# Designing a nanobody against an N-acetyltransferase domain

The target is an N-acetyltransferase domain-containing protein from Acidobacteriota.

Target sequence: MSSMSAIAYRQACKSDIPAMARLRSLEWGEENYWRNRIDGYMDCKFHPQHGLKQRVVFVAVQTNFMVGFVAGHLTRRNDCDGELEWINVIPSRRGSGVALELLRRLAEWFAEHGARRICVDVDPANTAARRFYTKHGAGDLNRHWLVWDDISVVLAS

Starting nanobody, numbered sequentially along the chain: EVQLVESGGGLVRAGGSLRLSCAASLRDSIFGFSYAGWFRQDPGKEREFVAAIRLRKGSTSYPDSVKGRFTISKDNARNAVYLQMNNLKPEDTAVYYCAVTDRHSFDRDYIDYWGQGTQVTVSS

This is the structural model for those sequences.
């Protein structure tokens, strides 16, 4: 009998950093660069302008294999309460609901921290990401930014 | 922690040239960022965009006030970004700041790390 393990969603720990860095590097940049950036983000040493200290990273894991992660933090950027920093899913699990569940976990965290208006920076050429965000309630803020006026819409379905 | 260090500023006569350099103190290459570039600031004013380079593609952008006179470039081997400033004018006098970001735009409000600044003074 083969084991069909469910995907587990949990907050990240430091030992998850190598797997998260590998996922980021599939898009661009080197793995060691991303290890340092993610580590610094989690330790509040990475300082996007207007970012606040409250932040969270959730991972999606099947067995011992990471299939995705999401990161976000409170902010004052764009007159928003929070910012989605990174969301990544392995190519073979894209379109399978992993990204949506990660986004829901982040939305719950934002709601628990009183954050409603959430922004995300996205490459205009990344039409898949833009479709994903707009399908789940984000609207245009400007050329490179989308915004949820109230992130709790992600939780309603 | 990322620290950016600018060099190459100083006093120059109008019509002259300067080359600014920006290097990161990180063990990692600055070329992991999406953009690097330069802003400048007059006392009492906000930082003004001067030049940007998209690090993965090499494409560059400039405002009209410096286009044709200023050139941004990168050097992967030296882990550095440069600003060549030619035909300098007194109105180019400012503190020049190196900046990097992994956002998809090079905008003052979206910079991740700033350098400490280097003074450029252009005398008439």
């Amino acid at each position: 009998m083969s084991s069909m393990s469910a995907i587990a969603y949990r907050q990240a720990c430091k030992s998850d950093i190598p797997a998260m860095a590998r996922l980021r590097s599939l898009e661009w940049g080197e793995e060691n660069y991303w290890r340092n950036r993610i580590d610094g983000y989690m330790d509040c040493k990475f300082h996007p302008q207007h970012g606040l200290k409250q932040r969270v990273v959730f991972v999606a894991v099947q067995t011992n294999f990471m299939v995705g992660f999401v990161a976000g933090h409170l902010t004052r950027r764009n007159d928003c309460d929070g910012e989605l920093e990174w969301i990544n899913v392995i190519p073979s699990r894209r379109g399978s609901g992993v990204a949506l569940e990660l986004l829901r976990r982040l939305a719950e965290w934002f709601a628990e921290h009183g954050a409603r208006r959430i922004c995300v920076d996205v490459d205009p050429a990344n039409t898949a990401a833009r479709r994903f965000y707009t399908k789940h309630g984000a609207g245009d803020l400007n050329r490179h930014w989308l915004v949820w006026d109230d992130i709790s819409v992600v939780l309603a379905s | 922690e990322v620290q950016l260090v600018e060099s190459g500023g100083g006093l120059v006569r109008a019509g002259g040239s300067l080359r600014l350099s920006c290097a990161a103190s990180l063990r990692d290459s600055i070329f992991g960022f999406s953009y690097a570039g330069w802003f400048r600031q007059d006392p009492g004013k906000e930082r003004e965009f001067v030049a940007a380079i998209r690090l993965r593609k090499g494409s560059t952008s400039y405002p009209d006030s410096v286009k044709g006179r200023f050139t941004i470039s990168k050097d992967n081997a030296r882990n550095a970004v440069y600003l060549q400033m030619n035909n300098l004018k007194p109105e180019d006098t400012a503190v020049y700041y190196c900046a990097v970001t992994d956002r998809h735009s090079f905008d003052r409000d979206y910079i991740d790390y700033w350098g400490q600044g280097t003074q450029v003074t252009v005398s008439s």

All structures and binding effects described here are predicted by computation rather than measured in a laboratory.

## Round 1: I111H

Problem: Is the I111H variant predicted to be a stronger binder?

Solution: No, it is predicted to be far weaker, so the starting design remains the running best. Ile111, in CDR3, hydrogen-bonds through its backbone to the target's Gln49. With histidine there, the nanobody cannot be placed reliably. Histidine offers the same backbone, so that bond alone does not explain the loss.

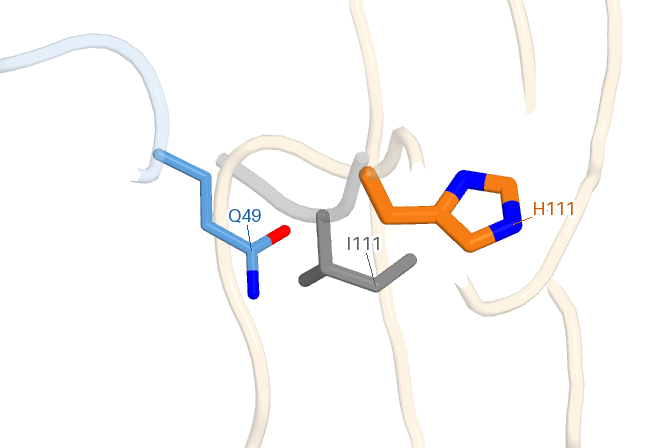
I111H beside the target's Gln49, with the old side chain gray, the new one orange and the target residue blue. Only one of the repeated predictions is pictured each time, with dashes for its possible hydrogen bonds; a bond that most other predictions lack is treated as absent in the text.

## Round 2: Y110I

Problem: How does Y110I alter the way the binder recognises the target?

Solution: Predicted recognition worsens, and the swap is dropped. Tyr110 in CDR3 rests against the target's Arg77, Asn78 and Trp145 and hydrogen-bonds to Asn78. Isoleucine leaves the binding arrangement uncertain, perhaps because this largely polar patch needs a side chain that can form hydrogen bonds.

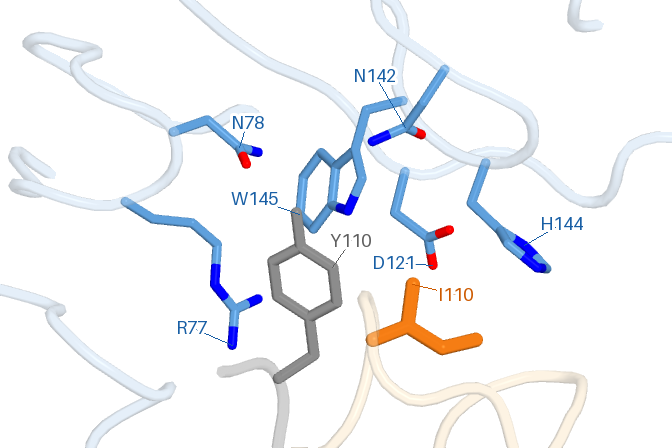
Y110I with target residues including Arg77, Asn78 and Trp145.

## Round 3: F33Y

Problem: Does F33Y improve predicted binding to the target?

Solution: No, it makes modelled binding worse, so Phe33 stays. This CDR1 residue only grazes the target's Trp28 and Tyr33, yet adding a hydroxyl leaves no dependable model of the complex. Such light contacts offer no clear explanation.

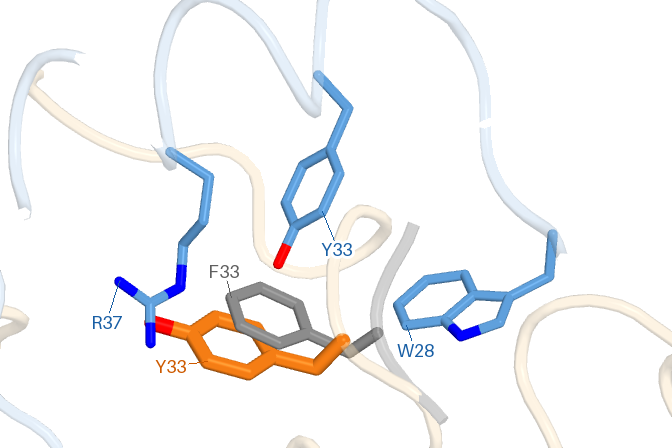
F33Y near the target's Trp28, Tyr33 and Arg37.

## Round 4: Y113F

Problem: Is the Y113F variant expected to bind more strongly?

Solution: No, it is expected to bind about as well, and it is not kept. Either ring at this CDR3 position lies against the target's Phe46, suggesting that the hydroxyl matters little here. The binder's Asp109 gains a backbone hydrogen bond to the target's Gln49, without evident benefit.

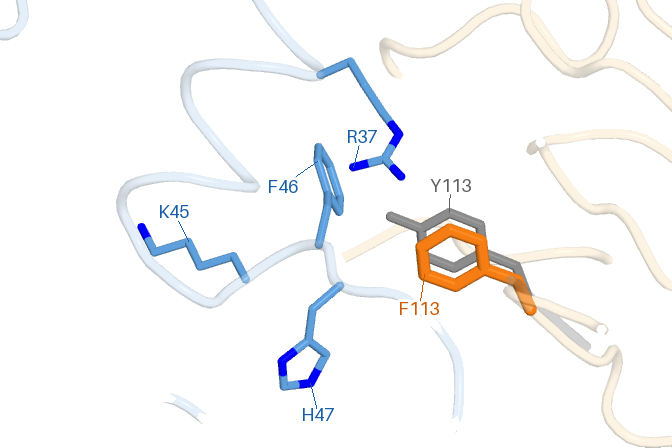
Y113F near the target's Lys45, Phe46 and His47.

## Round 5: D112E

Problem: How does D112E affect recognition of the target?

Solution: Computed recognition is essentially unchanged, and Asp112 stays. Both acids at this CDR3 position form a salt bridge with the target's Arg37, but the longer glutamate also approaches the target's Glu85. That repulsion may offset new contacts from the binder's Val2 and Tyr110 to the target's Phe46 and Gln49, respectively.

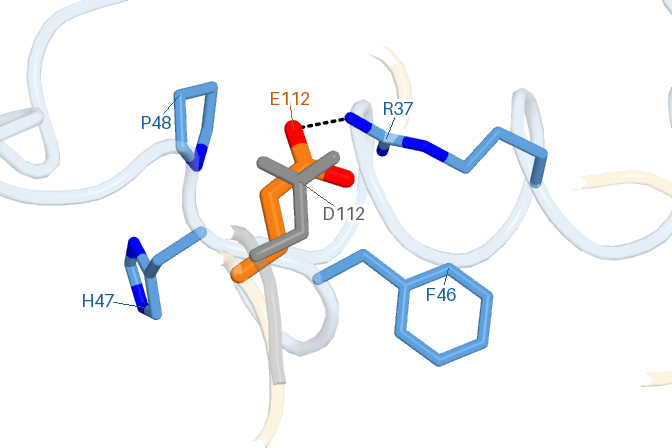
D112E with the target's Arg37, Phe46, His47 and Pro48.

## Round 6: D102E

Problem: Does D102E improve modelled binding?

Solution: Yes, and the variant becomes the running best. Asp102 in CDR3 touches the target's Trp28 and pairs with its Arg37. Glutamate gives up the Trp28 contact but keeps the salt bridge, lies along Arg37 and hydrogen-bonds to the target's Tyr33. The extra reach probably helps, although the target's like-charged Glu85 remains close.

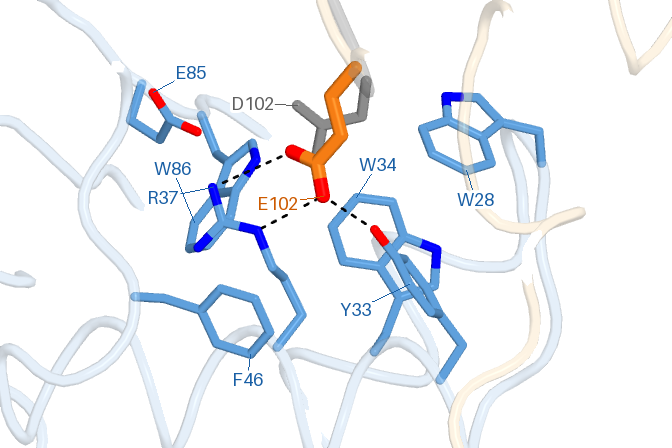
D102E among target residues including Trp28, Tyr33, Arg37 and Glu85.

## Round 7: R108Y

Problem: Is the R108Y variant a stronger binder in the predictions?

Solution: No, its predicted binding is about the same, so Arg108 stays. In the running best, this CDR3 arginine merely brushes the target's Gln49, as does tyrosine, so the side chain appears to contribute little. The binder's Trp114 gains a hydrogen bond to Gln49, to no clear advantage.

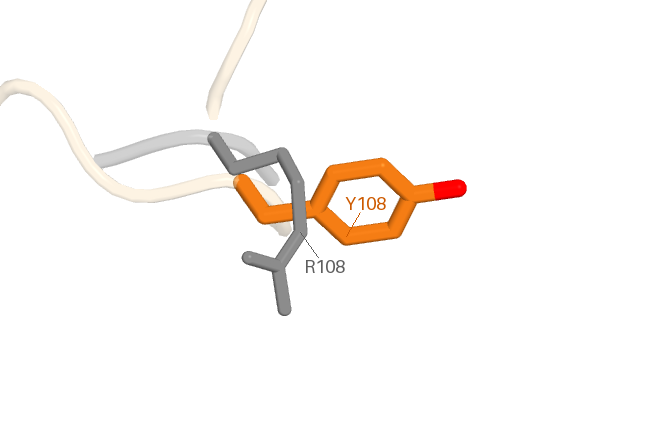
R108Y, with no target residue near enough to be drawn.

## Round 8: R56K

Problem: How does R56K change the way the nanobody recognises the target?

Solution: Predicted recognition improves, and R56K joins D102E in the running best. Lysine keeps this CDR2 position against the target's Trp28 and adds a hydrogen bond to the backbone of its Glu27, perhaps because an amine fits where arginine's broader tip does not.

Elsewhere, the binder's Phe33 engages the target's Trp28 and Tyr33, and the binder's Arg103 gains a salt bridge to the target's Asp121. The binder's Tyr110 loses its packing against the target's Asn78.

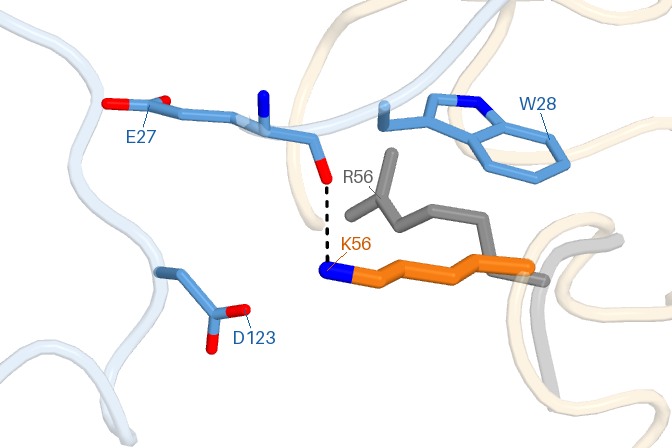
R56K with the target's Glu27, Trp28 and Asp123.

## Round 9: Y110D and D112Q

Problem: Do Y110D and D112Q together improve predicted binding?

Solution: No, the pair is roughly neutral and is not adopted. In CDR3, Asp110 replaces tyrosine's ring contacts and its bond to the target's Asn78 with a salt bridge to the target's Arg77 and hydrogen bonds to its His144 and Trp145. Binder position 112 makes only glancing contacts before and after, while the binder's His104 stops leaning on His144. Neither swap's effect can be separated out.

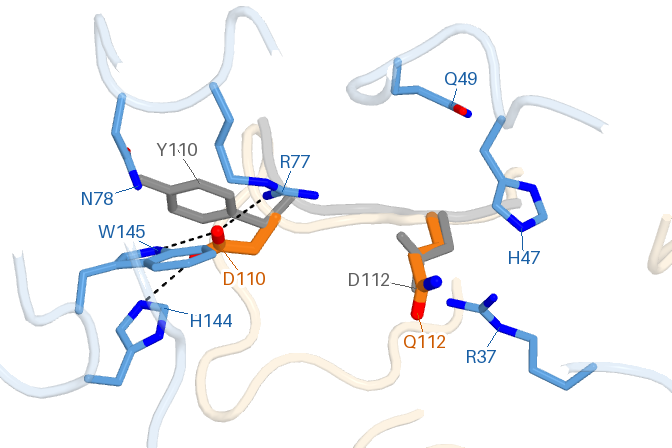
Y110D and D112Q with target residues including Gln49, Arg77, His144 and Trp145.

## Round 10: G32Y

Problem: Is the G32Y variant computed to be a stronger binder?

Solution: No, it is computed to be weaker, and Gly32 stays. Glycine in CDR1 hardly reaches the target, whereas tyrosine presses against the target's Trp28, Gly29 and Tyr33 and hydrogen-bonds to its Glu30. However, the binder's Phe33 loses its backbone bond to Trp28 and its packing against Tyr33, and the binder's Lys56 lets go of the target's Glu27. The ring may displace more than it adds.

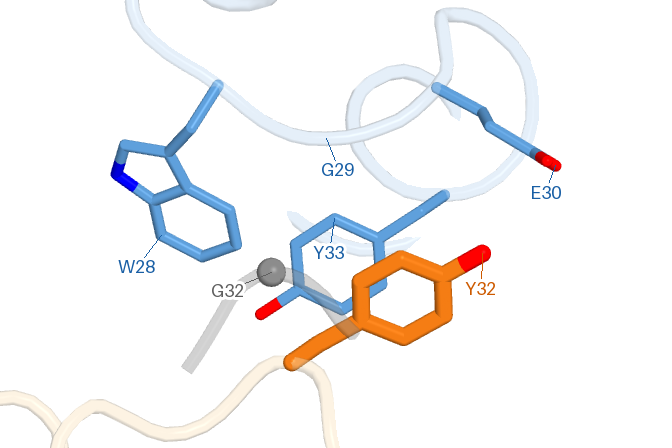
G32Y beside the target's Trp28, Gly29, Glu30 and Tyr33.

## Round 11: R103K

Problem: How does R103K alter recognition?

Solution: Modelled recognition worsens greatly, so Arg103 stays. This CDR3 arginine forms salt bridges with the target's Glu83, Glu85 and Asp121 and rests on its Trp145. Lysine still pairs with the glutamates and touches Asp121, but loses the Asp121 salt bridge and the Trp145 contact. The binder's Phe33 also comes off the target's Tyr33. Arginine's broad, flat guanidinium group probably spans this acidic cluster better than an amine can.

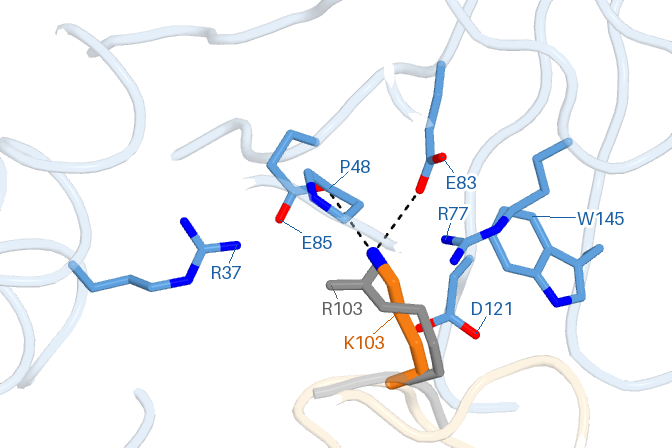
R103K among target residues including Glu83, Glu85, Asp121 and Trp145.

## Round 12: D28Y

Problem: Does D28Y improve computed binding?

Solution: No, it makes predicted binding worse and is discarded. Asp28 in CDR1 has no lasting target contact, while tyrosine reaches the target's Tyr33 and Asn36. The binder's Tyr110 and Asp112 gain interactions too, but its Phe33 and Lys56 suffer the same losses as in round 10. Again, added bulk seems to disturb the existing fit.

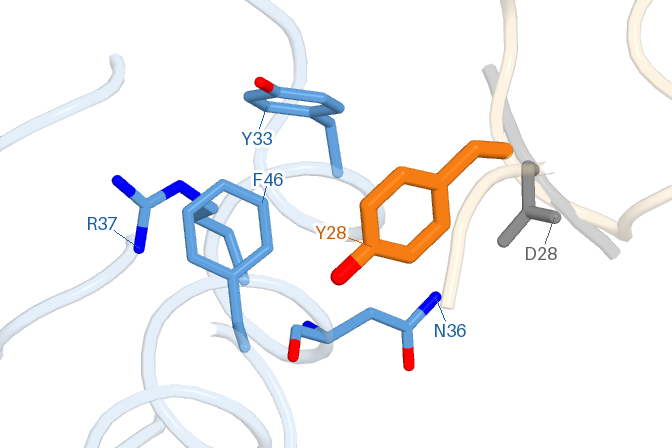
D28Y near the target's Tyr33, Asn36, Arg37 and Phe46.

## Round 13: S34V

Problem: Is the S34V variant predicted to bind more tightly?

Solution: No, it is modelled as a weaker binder, and Ser34 stays. This CDR1 serine makes no consistent contact, whereas valine meets the target's Trp28. The binder's Tyr110 settles back against the target's Asn78, but its Phe33 leaves the target's Tyr33 and its Arg103 loses the salt bridge to the target's Asp121. Those losses may outweigh the gains.

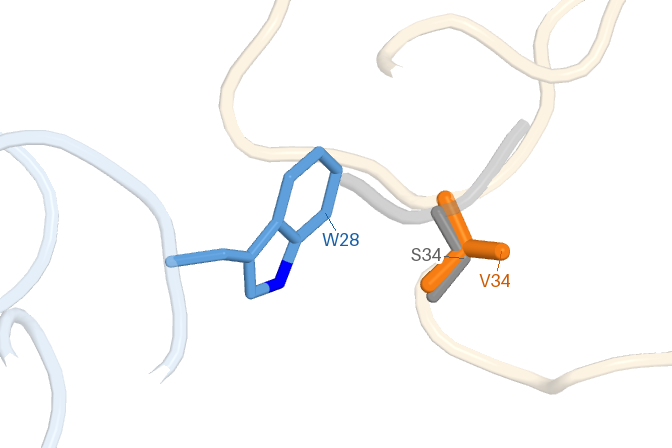
S34V beside the target's Trp28.

## Round 14: G32A and H104V

Problem: How do G32A and H104V together alter recognition?

Solution: Predicted recognition becomes far worse, and neither is kept. His104 in CDR3 lies against the target's Asp121, Val122, Asp123 and His144, hydrogen-bonding to Asp121 and the backbone of Asp123. Gly32 in CDR1 only skims the surface. The variant cannot be positioned with confidence. Losing histidine's side-chain bonds is a plausible cause, but G32A may also contribute.

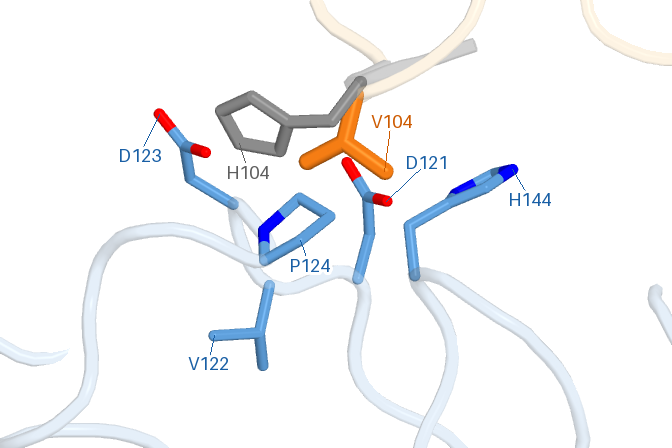
H104V laid onto the earlier design's pose, with target residues including Asp121, Asp123 and His144.

## Round 15: S105G and Y110D

Problem: Do S105G and Y110D together improve predicted binding?

Solution: Yes, and both CDR3 swaps enter the running best. Glycine largely gives up Ser105's contact with the target's His144. Asp110 trades tyrosine's bond to the target's Asn78 for hydrogen bonds to its His144 and Trp145, and the backbones of the binder's Asp109 and Asp110 bond to the target's Arg77.

The binder's Arg103 and Asp112 gain packing contacts, though its Phe33 loses its hold and its Arg54 loses a salt bridge to the target's Asp123. Glycine may let the loop settle around Asp110, which would fit the neutral result in round 9, but neither swap is tested alone.

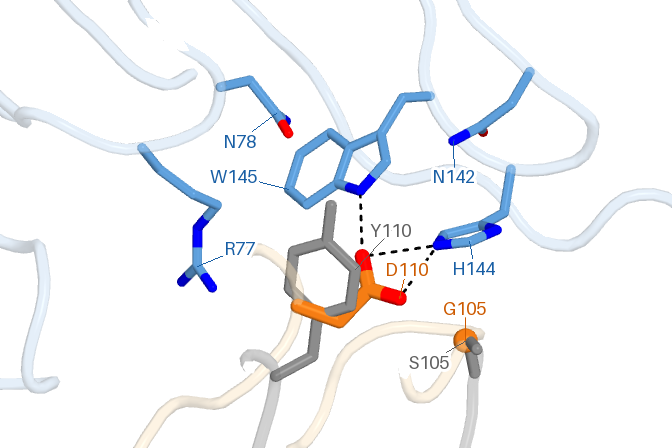
S105G and Y110D with target residues including Arg77, His144 and Trp145.

## What the predictions favor

The overall best design carries R56K, D102E, S105G and Y110D. It is predicted to bind far better than the start, with a confidently modelled interface.

Final sequence: EVQLVESGGGLVRAGGSLRLSCAASLRDSIFGFSYAGWFRQDPGKEREFVAAIRLKKGSTSYPDSVKGRFTISKDNARNAVYLQMNNLKPEDTAVYYCAVTERHGFDRDDIDYWGQGTQVTVSS

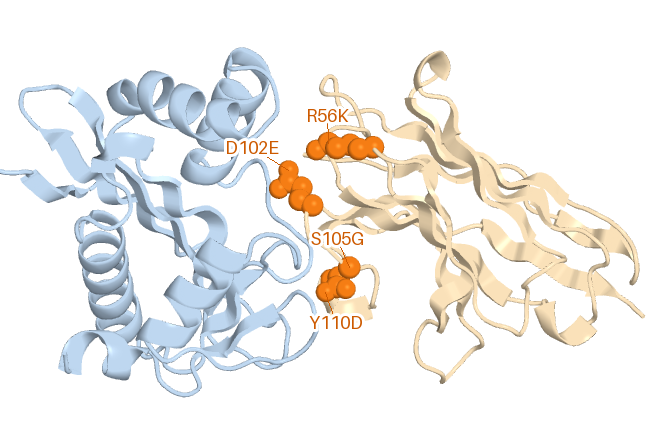
The whole final complex, with the target pale blue, the binder pale orange and the side chains that differ from the start as orange spheres.

CDR3 carries most of the interface. The predictions favor arginine at binder position 103, facing the target's Glu83, Glu85 and Trp145, and glutamate at 102, reaching the target's Tyr33 and Arg37. Histidine at 104, bonded to the target's Asp121, also appears worth keeping, as does isoleucine at 111.

At binder position 110 they favor a hydrogen-bonding side chain, with aspartate alongside glycine at 105 faring best. Lysine suits position 56, against the target's Trp28, while positions 108, 112 and 113 tolerate the swaps tried.

They argue against lysine at 103, histidine at 111, isoleucine at 110 and bulkier side chains at CDR1 positions 28, 32, 33 and 34, where any new contacts come at the expense of existing ones.